# Side-chain changes in a nanobody against a UPF0033 domain

A glutamine on an exposed strand marks this site on the target, a UPF0033 domain-containing protein from Oceanospirillales. The starting nanobody's CDR3 loop lies alongside it, backbone to backbone. All structures and outcomes here are computed predictions, and none comes from an assay.

Target: MGANVSDLTRQEFTLQLDLKGLSCPLPLLKMKLALKKLEPGQIIYVETSDSGSWQDFHKFTTITDNELISAQECDSSYQFVIKKGS

Starting nanobody: QVQLQESGGGLVAAGGSLRLSCAASGNISRINAMGWYRQAPGKERELVASILNKRSPDYADSVKGRFTISRDNAKNTVYLAMASLKPEDTAVYYCAASRSAIIDRSGRFNPLGAYWGQGTQVTVSS

Folding the sequences together gives this model.
């Protein structure tokens, strides 16, 4: 059992964002808008279904101060846990 | 363990204004989201306005441009300034506070594990 939504709820996400059914570039854009609502150190959980989001989210967190705490693929969806950077 | 106290409701003529207040007390240190919901008779409770931290408030389409949510962290109070009121705004208005929220596939903001106030009646006469 890798880190899944039920296991991660004990870590208290500040915001959960459901982006299943959206195609690129919408998952990345909406996730960036949601991050603007957070204070540094707060954590967002994001769920997507478009395979392009996997690369987009990894690239975004690599080039910004936002930390990708975990990323998983389960069934036909992707789950990301991201910590807001400064 | 969080108590919410609403005030400011009442009867107002169409086109009028009201300001609702909601003061939070108790174990409020981990409250990140606050908002206002309303329920008209025979309808489901719906989001009116919400604010996460002090950023980018969200509004229901039906109230955009007429209602403004604001938050005073020093007083742990959230306000809803309502202008240009219409009879369809008649409802019981509830304050909600939560540690976390979800934005669903429709883009709607929903608190998770929210504390709720008792509600305050707003009646807009035509």
């Amino acid at each position: 059992m890798g880190a899944n939504v039920s296991d991660l709820t004990r870590q208290e996400f500040t915001l959960q964002l459901d982006l299943k059914g959206l195609s690129c570039p919408l998952p990345l854009l909406k996730m960036k808008l949601a991050l603007k609502k957070l204070e540094p150190g707060q954590i967002i959980y994001v769920e997507t279904s478009d395979s392009g989001s996997w690369q987009d989210f990894h690239k975004f967190t690599t080039i910004t101060d936002n930390e990708l705490i975990s990323a998983q693929e389960c069934d036909s969806s992707y789950q990301f846990v991201i910590k807001k950077g400064s | 363990q969080v108590q919410l106290q609403e005030s400011g409701g009442g009867l107002v003529a169409a086109g009028g204004s009201l300001r609702l207040s909601c003061a939070a007390s108790g174990n409020i240190s981990r409250i990140n989201a606050m908002g206002w919901y309303r329920q008209a008779p025979g309808k489901e409770r719906e989001l009116v306005a919400s604010i996460l931290n002090k950023r980018s408030p969200d509004y229901a389409d039906s109230v955009k441009g007429r209602f403004t949510i604001s938050r005073d962290n020093a007083k742990n109070t959230v306000y809803l300034a309502m202008a240009s009121l219409k009879p369809e705004d008649t409802a019981v208005y509830y304050c909600a506070a939560s540690r976390s929220a979800i934005i669903d596939r429709s883009g709607r903001f929903n608190p998770l594990g929210a504390y709720w106030g008792q509600g305050t009646q707003v009646t807009v006469s035509s």

Numbering is sequential along each chain rather than by an antibody scheme. Each round alters the working design, the best nanobody so far. Target residues are labelled as such, and all others are the binder's.

## Round 1: Asn53Asp, Ala101Arg, Asp104Glu, Arg105Lys

Problem: What follows from adding an acid to CDR2 while altering three CDR3 side chains?

Solution: The set is predicted to be severely damaging and is dropped. Asn53 originally hydrogen-bonds to target Lys37 and Gln42 beside target Glu39, which might repel an aspartate. Ala101 pairs with the target strand, while Asp104 and Arg105 graze target Asp18. The variant has no reliable placement, and no single change can be blamed.

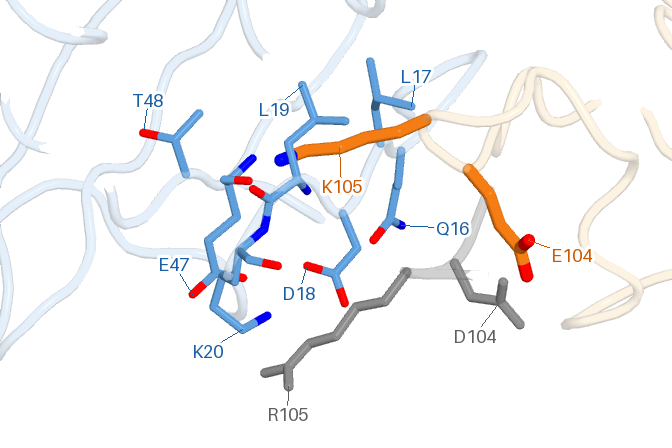
Arg105Lys and Asp104Glu are overlaid on the earlier pose near target Asp18 and Lys20, with old side chains gray, new ones orange and target residues blue. Each close-up shows one of several predicted models, with close polar atoms joined by dashes; the text goes by what most predictions agree on, which may be fewer bonds.

## Round 2: Ala101Pro

Problem: How does a proline fare in CDR3?

Solution: It is predicted to boost binding greatly and joins the working design. Alanine forms backbone hydrogen bonds with target Thr14 and Gln16. Proline, lacking an amide hydrogen, keeps only the Gln16 link but rests against target Leu15. Ser100 gains hydrogen bonds to target Phe13 and Gln16, although Asn32, Asn53 and Ser56 each give up some contact. The ring may hold the loop in a shape that suits the strand.

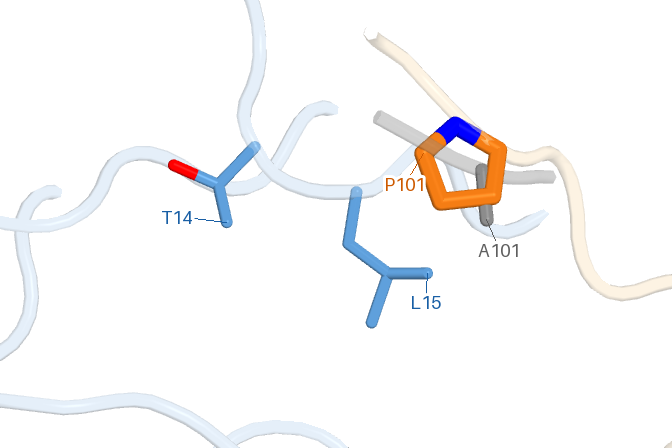
Ala101Pro is shown with target Thr14 and Leu15.

## Round 3: Asn32His, Pro101Ala, Arg105Lys, Gly113Arg

Problem: What if alanine returns, along with one CDR1 change and two more in CDR3?

Solution: The predicted effect is strongly negative, so the working design stands. His32 adds a hydrogen bond to target Gln42, and Ala101 regains target Thr14, but Ser100 loses its bonds to target Gln16. Arg105 reaches target Asp18, Lys20, Leu22 and Lys30, whereas lysine retains only Lys20. Position 113 makes no lasting contact either way. Losing the proline probably contributes, given round 2.

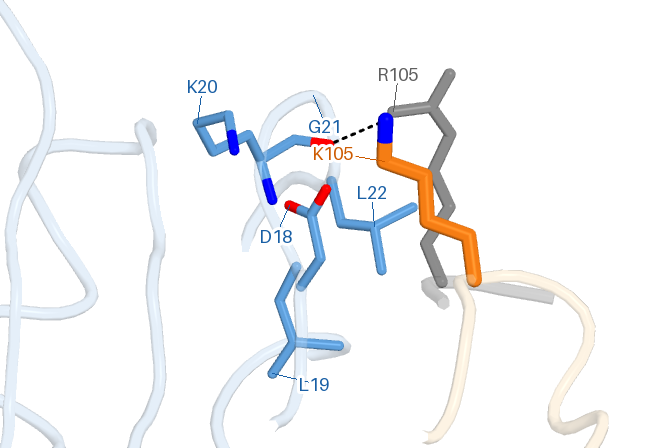
Arg105Lys is shown with target Asp18, Lys20 and Leu22.

## Round 4: Ser100Lys

Problem: What does a long, basic side chain do at this CDR3 position?

Solution: Lysine is predicted to diminish binding, and serine stays. Serine hydrogen-bonds to target Gln16 and the backbone of target Phe13. Lysine instead leans on Phe13 and reaches the backbone of target Thr9, giving up Gln16. A short hydroxyl side chain seems better matched to these nearby partners.

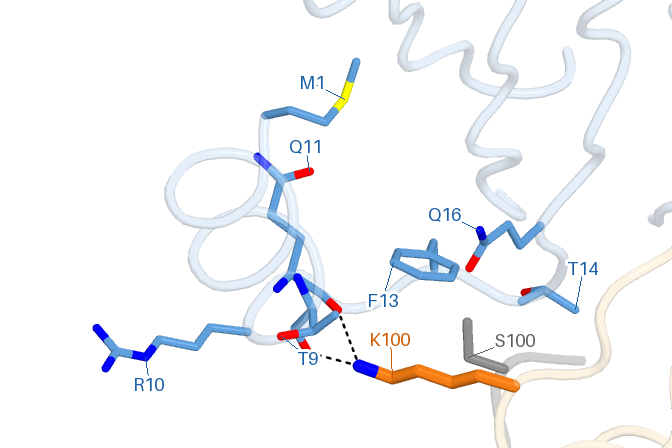
Ser100Lys is shown with target Thr9, Phe13 and Gln16.

## Round 5: Asp104Ser

Problem: What happens when this CDR3 acid becomes a neutral serine?

Solution: By the model, the variant is far less likely to bind, and it is discarded. Aspartate only brushes target Asp18, yet with serine no dependable complex emerges. The contacts do not explain this.

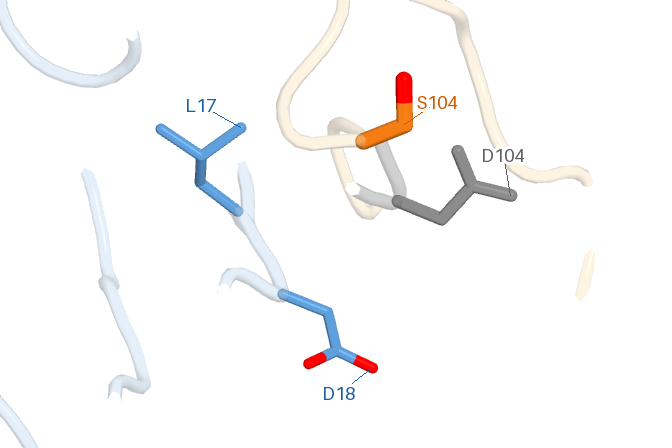
Asp104Ser is overlaid on the earlier pose beside target Leu17 and Asp18.

## Round 6: Asn32Met, Arg99Lys, Pro101Gln, Tyr115Met

Problem: How do flexible replacements in CDR1 and CDR3 perform together?

Solution: They are predicted to be highly damaging and are not kept. Beforehand, Asn32 touches target Thr14, Arg99 skims target Phe13 and Thr14, Pro101 meets target Leu15 and Gln16, and Tyr115 has no steady partner. Afterwards the binding position is uncertain. Removing the proline is one possible cause.

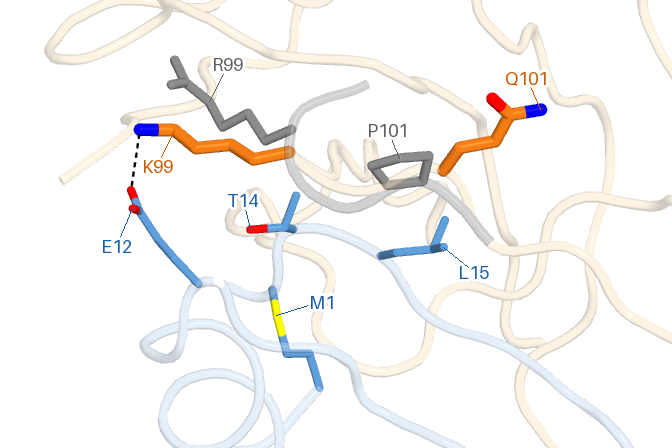
Arg99Lys and Pro101Gln are shown with target Glu12, Thr14 and Leu15.

## Round 7: Arg30Tyr, Ser100Asp, Asp104Ser, Gly113Ser

Problem: What comes of an aromatic in CDR1 combined with three small polar replacements in CDR3?

Solution: The predicted effect is sharply negative, and the working design is unchanged. The set removes the Arg30 salt bridge to target Glu12 and the Ser100 hydroxyl beside target Gln16, and the model cannot settle on a placement. Asp104Ser alone does comparable harm, so little can be learned about the others.

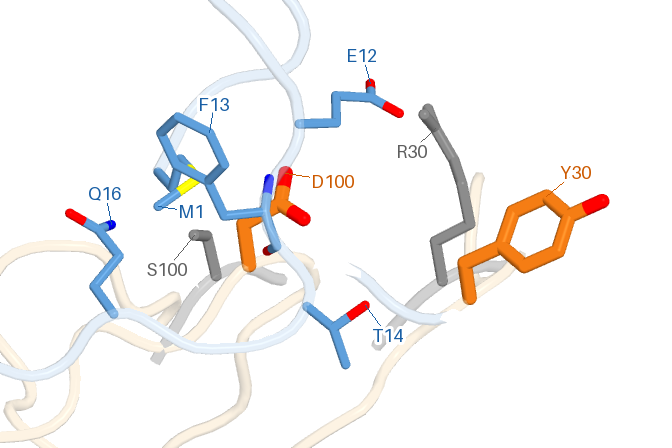
Ser100Asp and Arg30Tyr are overlaid on the earlier pose near target Glu12, Phe13 and Gln16.

## Round 8: Arg55Gly, Ser98Ala, Pro101Ala, Phe109Tyr

Problem: What results from trimming one CDR2 and two CDR3 side chains while adding a hydroxyl to Phe109?

Solution: Predicted binding diminishes greatly, and the set is dropped. The Arg55 salt bridge to target Glu39 goes, as does the proline ring against target Leu15. Ser98 and Phe109 have no steady contacts to lose. With no trustworthy complex to inspect, the reversal of round 2 is the best-supported suspect.

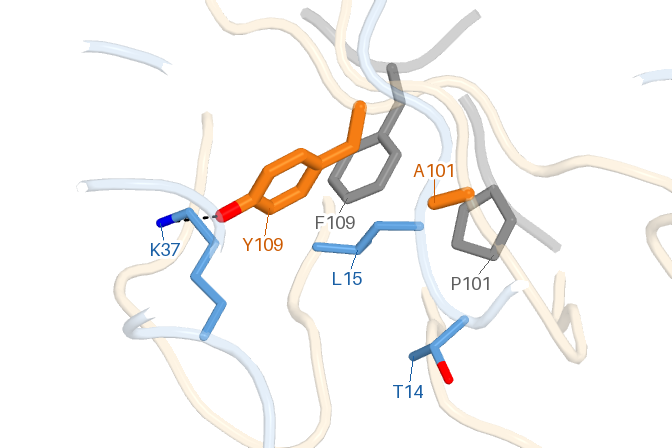
Pro101Ala and Phe109Tyr are shown with target Thr14, Leu15 and Lys37.

## Round 9: Ile102Asn

Problem: How does a polar amide compare with isoleucine here in CDR3?

Solution: Asparagine makes the design less likely to bind, by the model, so isoleucine remains. Both lie against target Gln16, leaving no lost contact to blame. Isoleucine branches at its beta carbon, which may favor the extended backbone needed for strand pairing.

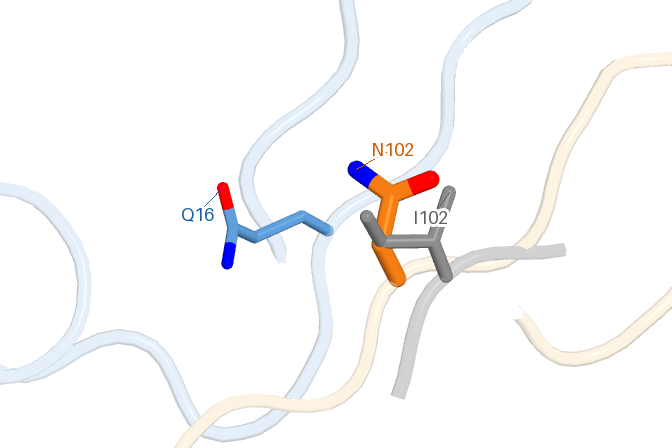
Ile102Asn is shown with target Gln16.

## Round 10: Leu52Pro, Pro101Gly, Ile103Tyr, Gly113Ser

Problem: What if CDR2 gains a proline while CDR3 loses one and changes at two other positions?

Solution: The combination is predicted to be very damaging and is set aside. Leu52, Pro101 and Ile103 all touch target Leu15, and Ile103 also meets target Leu17 and pairs with the strand. The variant finds no convincing position. Disrupting this nonpolar cluster is a plausible but untested cause.

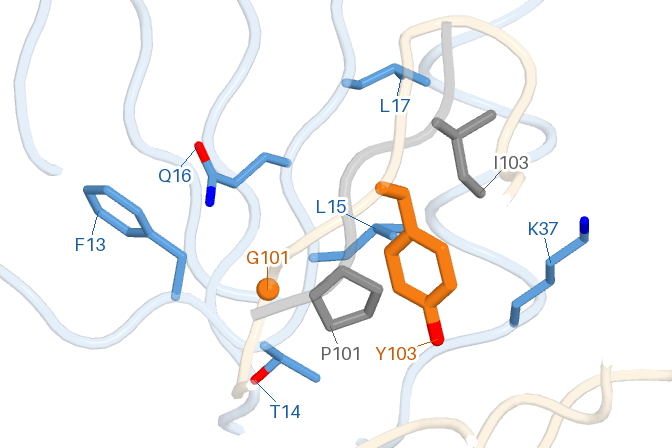
Ile103Tyr and Pro101Gly are overlaid on the earlier pose near target Leu15, Leu17 and Lys37.

## Round 11: Arg55Trp, Ile103His, Asp104Asn, Tyr115Phe

Problem: How does the design respond to a CDR2 tryptophan and three CDR3 replacements?

Solution: The predicted effect is heavily negative, and none is retained. Tryptophan cannot reproduce the Arg55 salt bridge to target Glu39, and histidine is more polar than the isoleucine touching target Leu15 and Leu17. Asp104 also loses its charge. No credible complex remains to separate these effects.

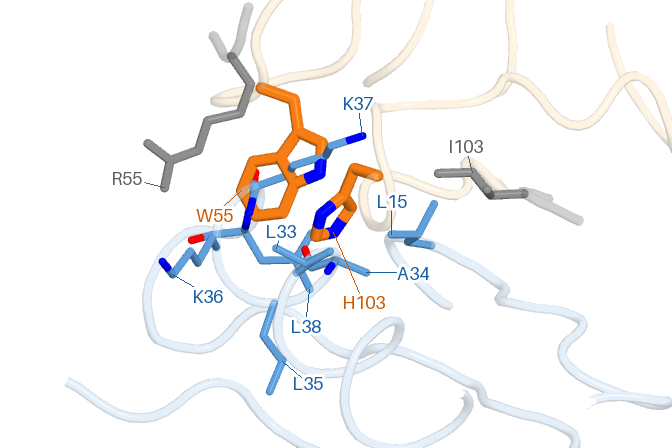
Ile103His and Arg55Trp are overlaid on the earlier pose near target Leu15, Lys36 and Lys37.

## Round 12: Lys54Asp, Leu112Phe, Gly113Asn, Ala114Pro

Problem: What follows from reversing a CDR2 charge and rewriting three consecutive CDR3 residues?

Solution: The set is predicted to be highly advantageous, and all four enter the working design. None of the old residues contacts the target steadily. Now Phe112 lies against helical target residues Asp7, Arg10 and Gln11, with Asn113 grazing the same helix. Ser100 also gains target Arg10 and Gln11. Pro114 stays clear, Asp54 sits near the like charge of target Glu39, and Pro101 leaves target Leu15. The new aromatic contact may drive the gain, but no variant isolates it.

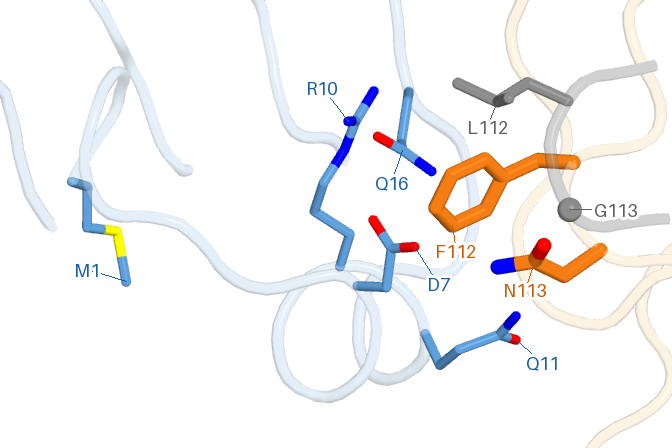
Leu112Phe and Gly113Asn are shown with target Asp7, Arg10 and Gln11.

## Round 13: Ile102Leu

Problem: What happens when this CDR3 isoleucine becomes its isomer?

Solution: Leucine is predicted to diminish binding drastically and is rejected. Isoleucine rests on target Gln16, while the leucine variant cannot be placed reliably. Like asparagine, leucine lacks beta branching, suggesting that shape matters beyond hydrophobicity. The size of the loss is unexplained.

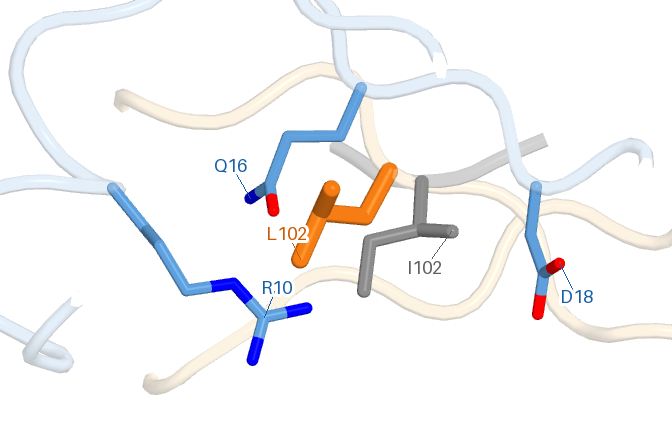
Ile102Leu is overlaid on the earlier pose near target Arg10, Gln16 and Asp18.

## Round 14: Asp104Lys

Problem: What does reversing this CDR3 charge do?

Solution: The variant is much less likely to bind, by the model, so aspartate stays. A lysine near target Asp18 might seem attractive, but the aspartate's faint contact gives way to an unresolved complex. Since serine also fares badly, Asp104 may support the loop's own shape.

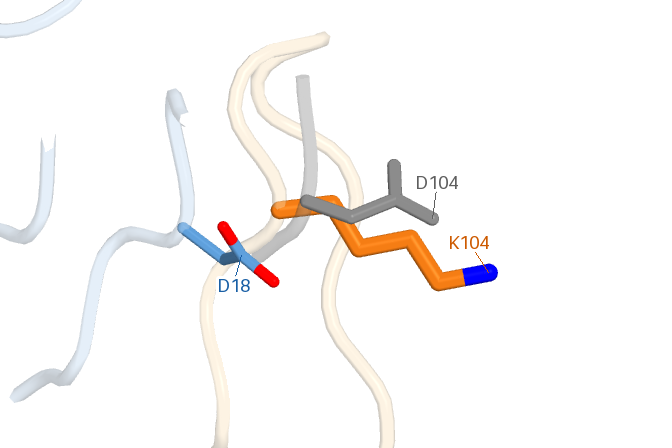
Asp104Lys is overlaid on the earlier pose beside target Asp18.

## Round 15: Pro101Met

Problem: How does a flexible nonpolar side chain compare with the CDR3 proline?

Solution: The predicted effect is negative, and proline is kept. Methionine preserves the backbone bond to target Gln16, restores that to target Thr14 and touches target Leu15. Arg99, Phe109 and Phe112 also gain contacts. However, Ser100 loses hydrogen bonds to target Arg10 and Gln16, and Ile103 loses its pairing with target Asp18. Proline's value seems to lie in positioning its neighbors.

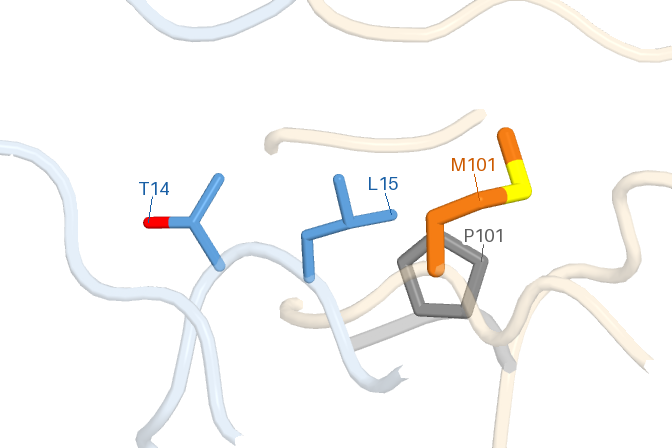
Pro101Met is shown with target Thr14 and Leu15.

## Round 16: Leu52Ser

Problem: What is the effect of a small polar residue at this CDR2 position?

Solution: Serine is predicted to be severely damaging, so leucine remains. Leucine nestles against target Leu15 and Lys37, whereas the serine variant has no well-defined placement. Serine is probably too short and polar to cover that surface.

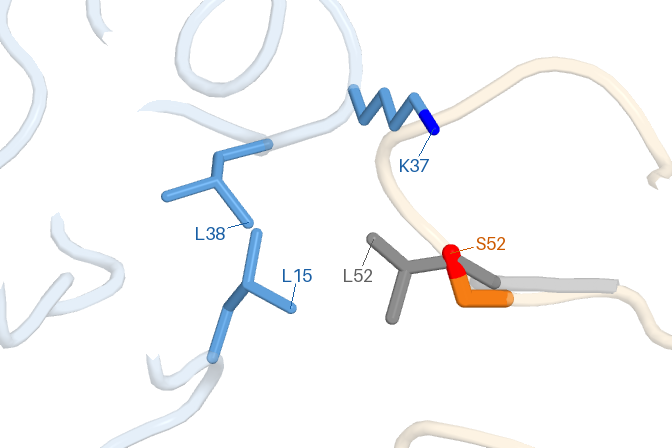
Leu52Ser is overlaid on the earlier pose near target Leu15, Lys37 and Leu38.

## Round 17: Asn32Thr

Problem: How does threonine compare with asparagine in CDR1?

Solution: It is predicted to diminish binding and is not adopted. Both residues touch target Thr14. Threonine adds a hydrogen bond to that residue's backbone, and Arg30 gains one to the backbone of target Gln11. These gains leave the decline unexplained.

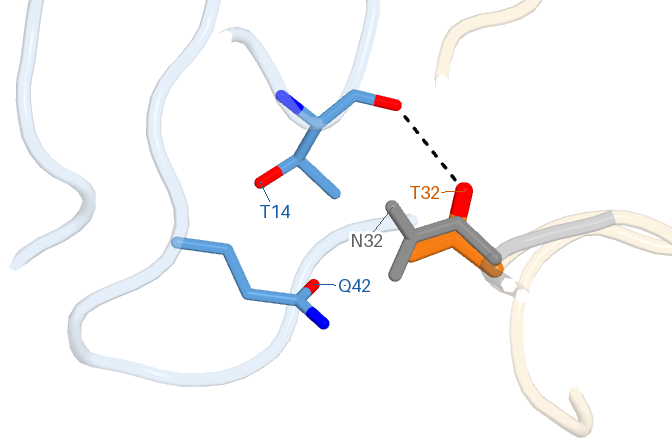
Asn32Thr is shown with target Thr14 and Gln42.

## Round 18: Pro57Leu, Ser100Arg, Pro101Leu, Ile102Arg

Problem: What if leucines replace a proline in each of CDR2 and CDR3, and CDR3 gains two arginines?

Solution: By the model, binding becomes far less likely, and the working design stands. Pro57 has no steady partner, but the other three all engage target Gln16, and each is sensitive to replacement alone. Changing them together plausibly explains why no reliable complex forms.

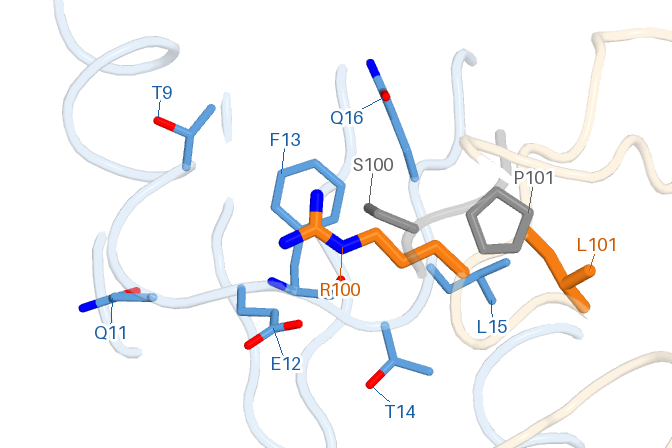
Ser100Arg and Pro101Leu are shown with target Phe13, Leu15 and Gln16.

## Round 19: Ser56Trp

Problem: What does a large aromatic do at this CDR2 position?

Solution: Tryptophan is predicted to be advantageous and joins the working design. Like serine, it touches target Lys37, but its broad ring may cover more of the lysine's aliphatic chain. Asp54 no longer crowds target Glu39, which may also help. The gain comes despite Asn53 losing its hydrogen bond to target Gln42 and Arg55 its salt bridge to target Glu39.

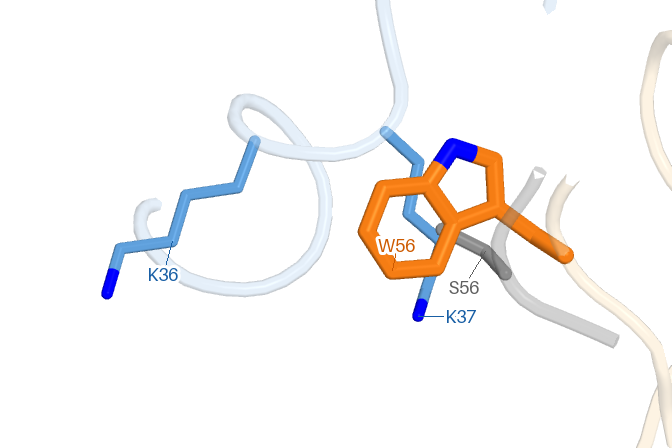
Ser56Trp is shown with target Lys36 and Lys37.

## The resulting design

The best design carries Lys54Asp, Ser56Trp, Ala101Pro, Leu112Phe, Gly113Asn and Ala114Pro. It is predicted to be far more likely to bind than the start, and its interface is modelled with confidence.

Final nanobody: QVQLQESGGGLVAAGGSLRLSCAASGNISRINAMGWYRQAPGKERELVASILNDRWPDYADSVKGRFTISRDNAKNTVYLAMASLKPEDTAVYYCAASRSPIIDRSGRFNPFNPYWGQGTQVTVSS

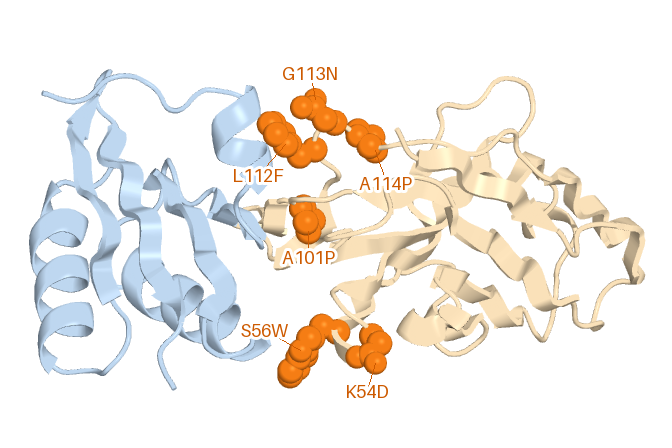
The final complex shows the target in pale blue and the binder in pale orange, with side chains that differ from the start as orange spheres.

## What this target wants

The predictions favor a CDR3 that pairs backbones with target Gln16 and Asp18. They prefer a small hydroxyl at 100, proline at 101 and isoleucine at 102. Ile103 and Arg105 extend this contact, although neither is tested alone.

Around that core, the model favors nonpolar cover for target Leu15 and Lys37 from Leu52 and Ile103, with Trp56 also against the lysine. Phe112 on the helix bearing target Arg10 belongs to a favorable set of changes. In CDR1, Arg30 meets target Glu12, and Asn32 is preferred over threonine beside target Thr14.

The predictions argue against a long basic residue at 100, losing the proline at 101, shrinking Leu52 to serine, and replacing Ile102 or Asp104, however minor their contacts look. Extra hydrogen bonds alone do not ensure better predicted binding.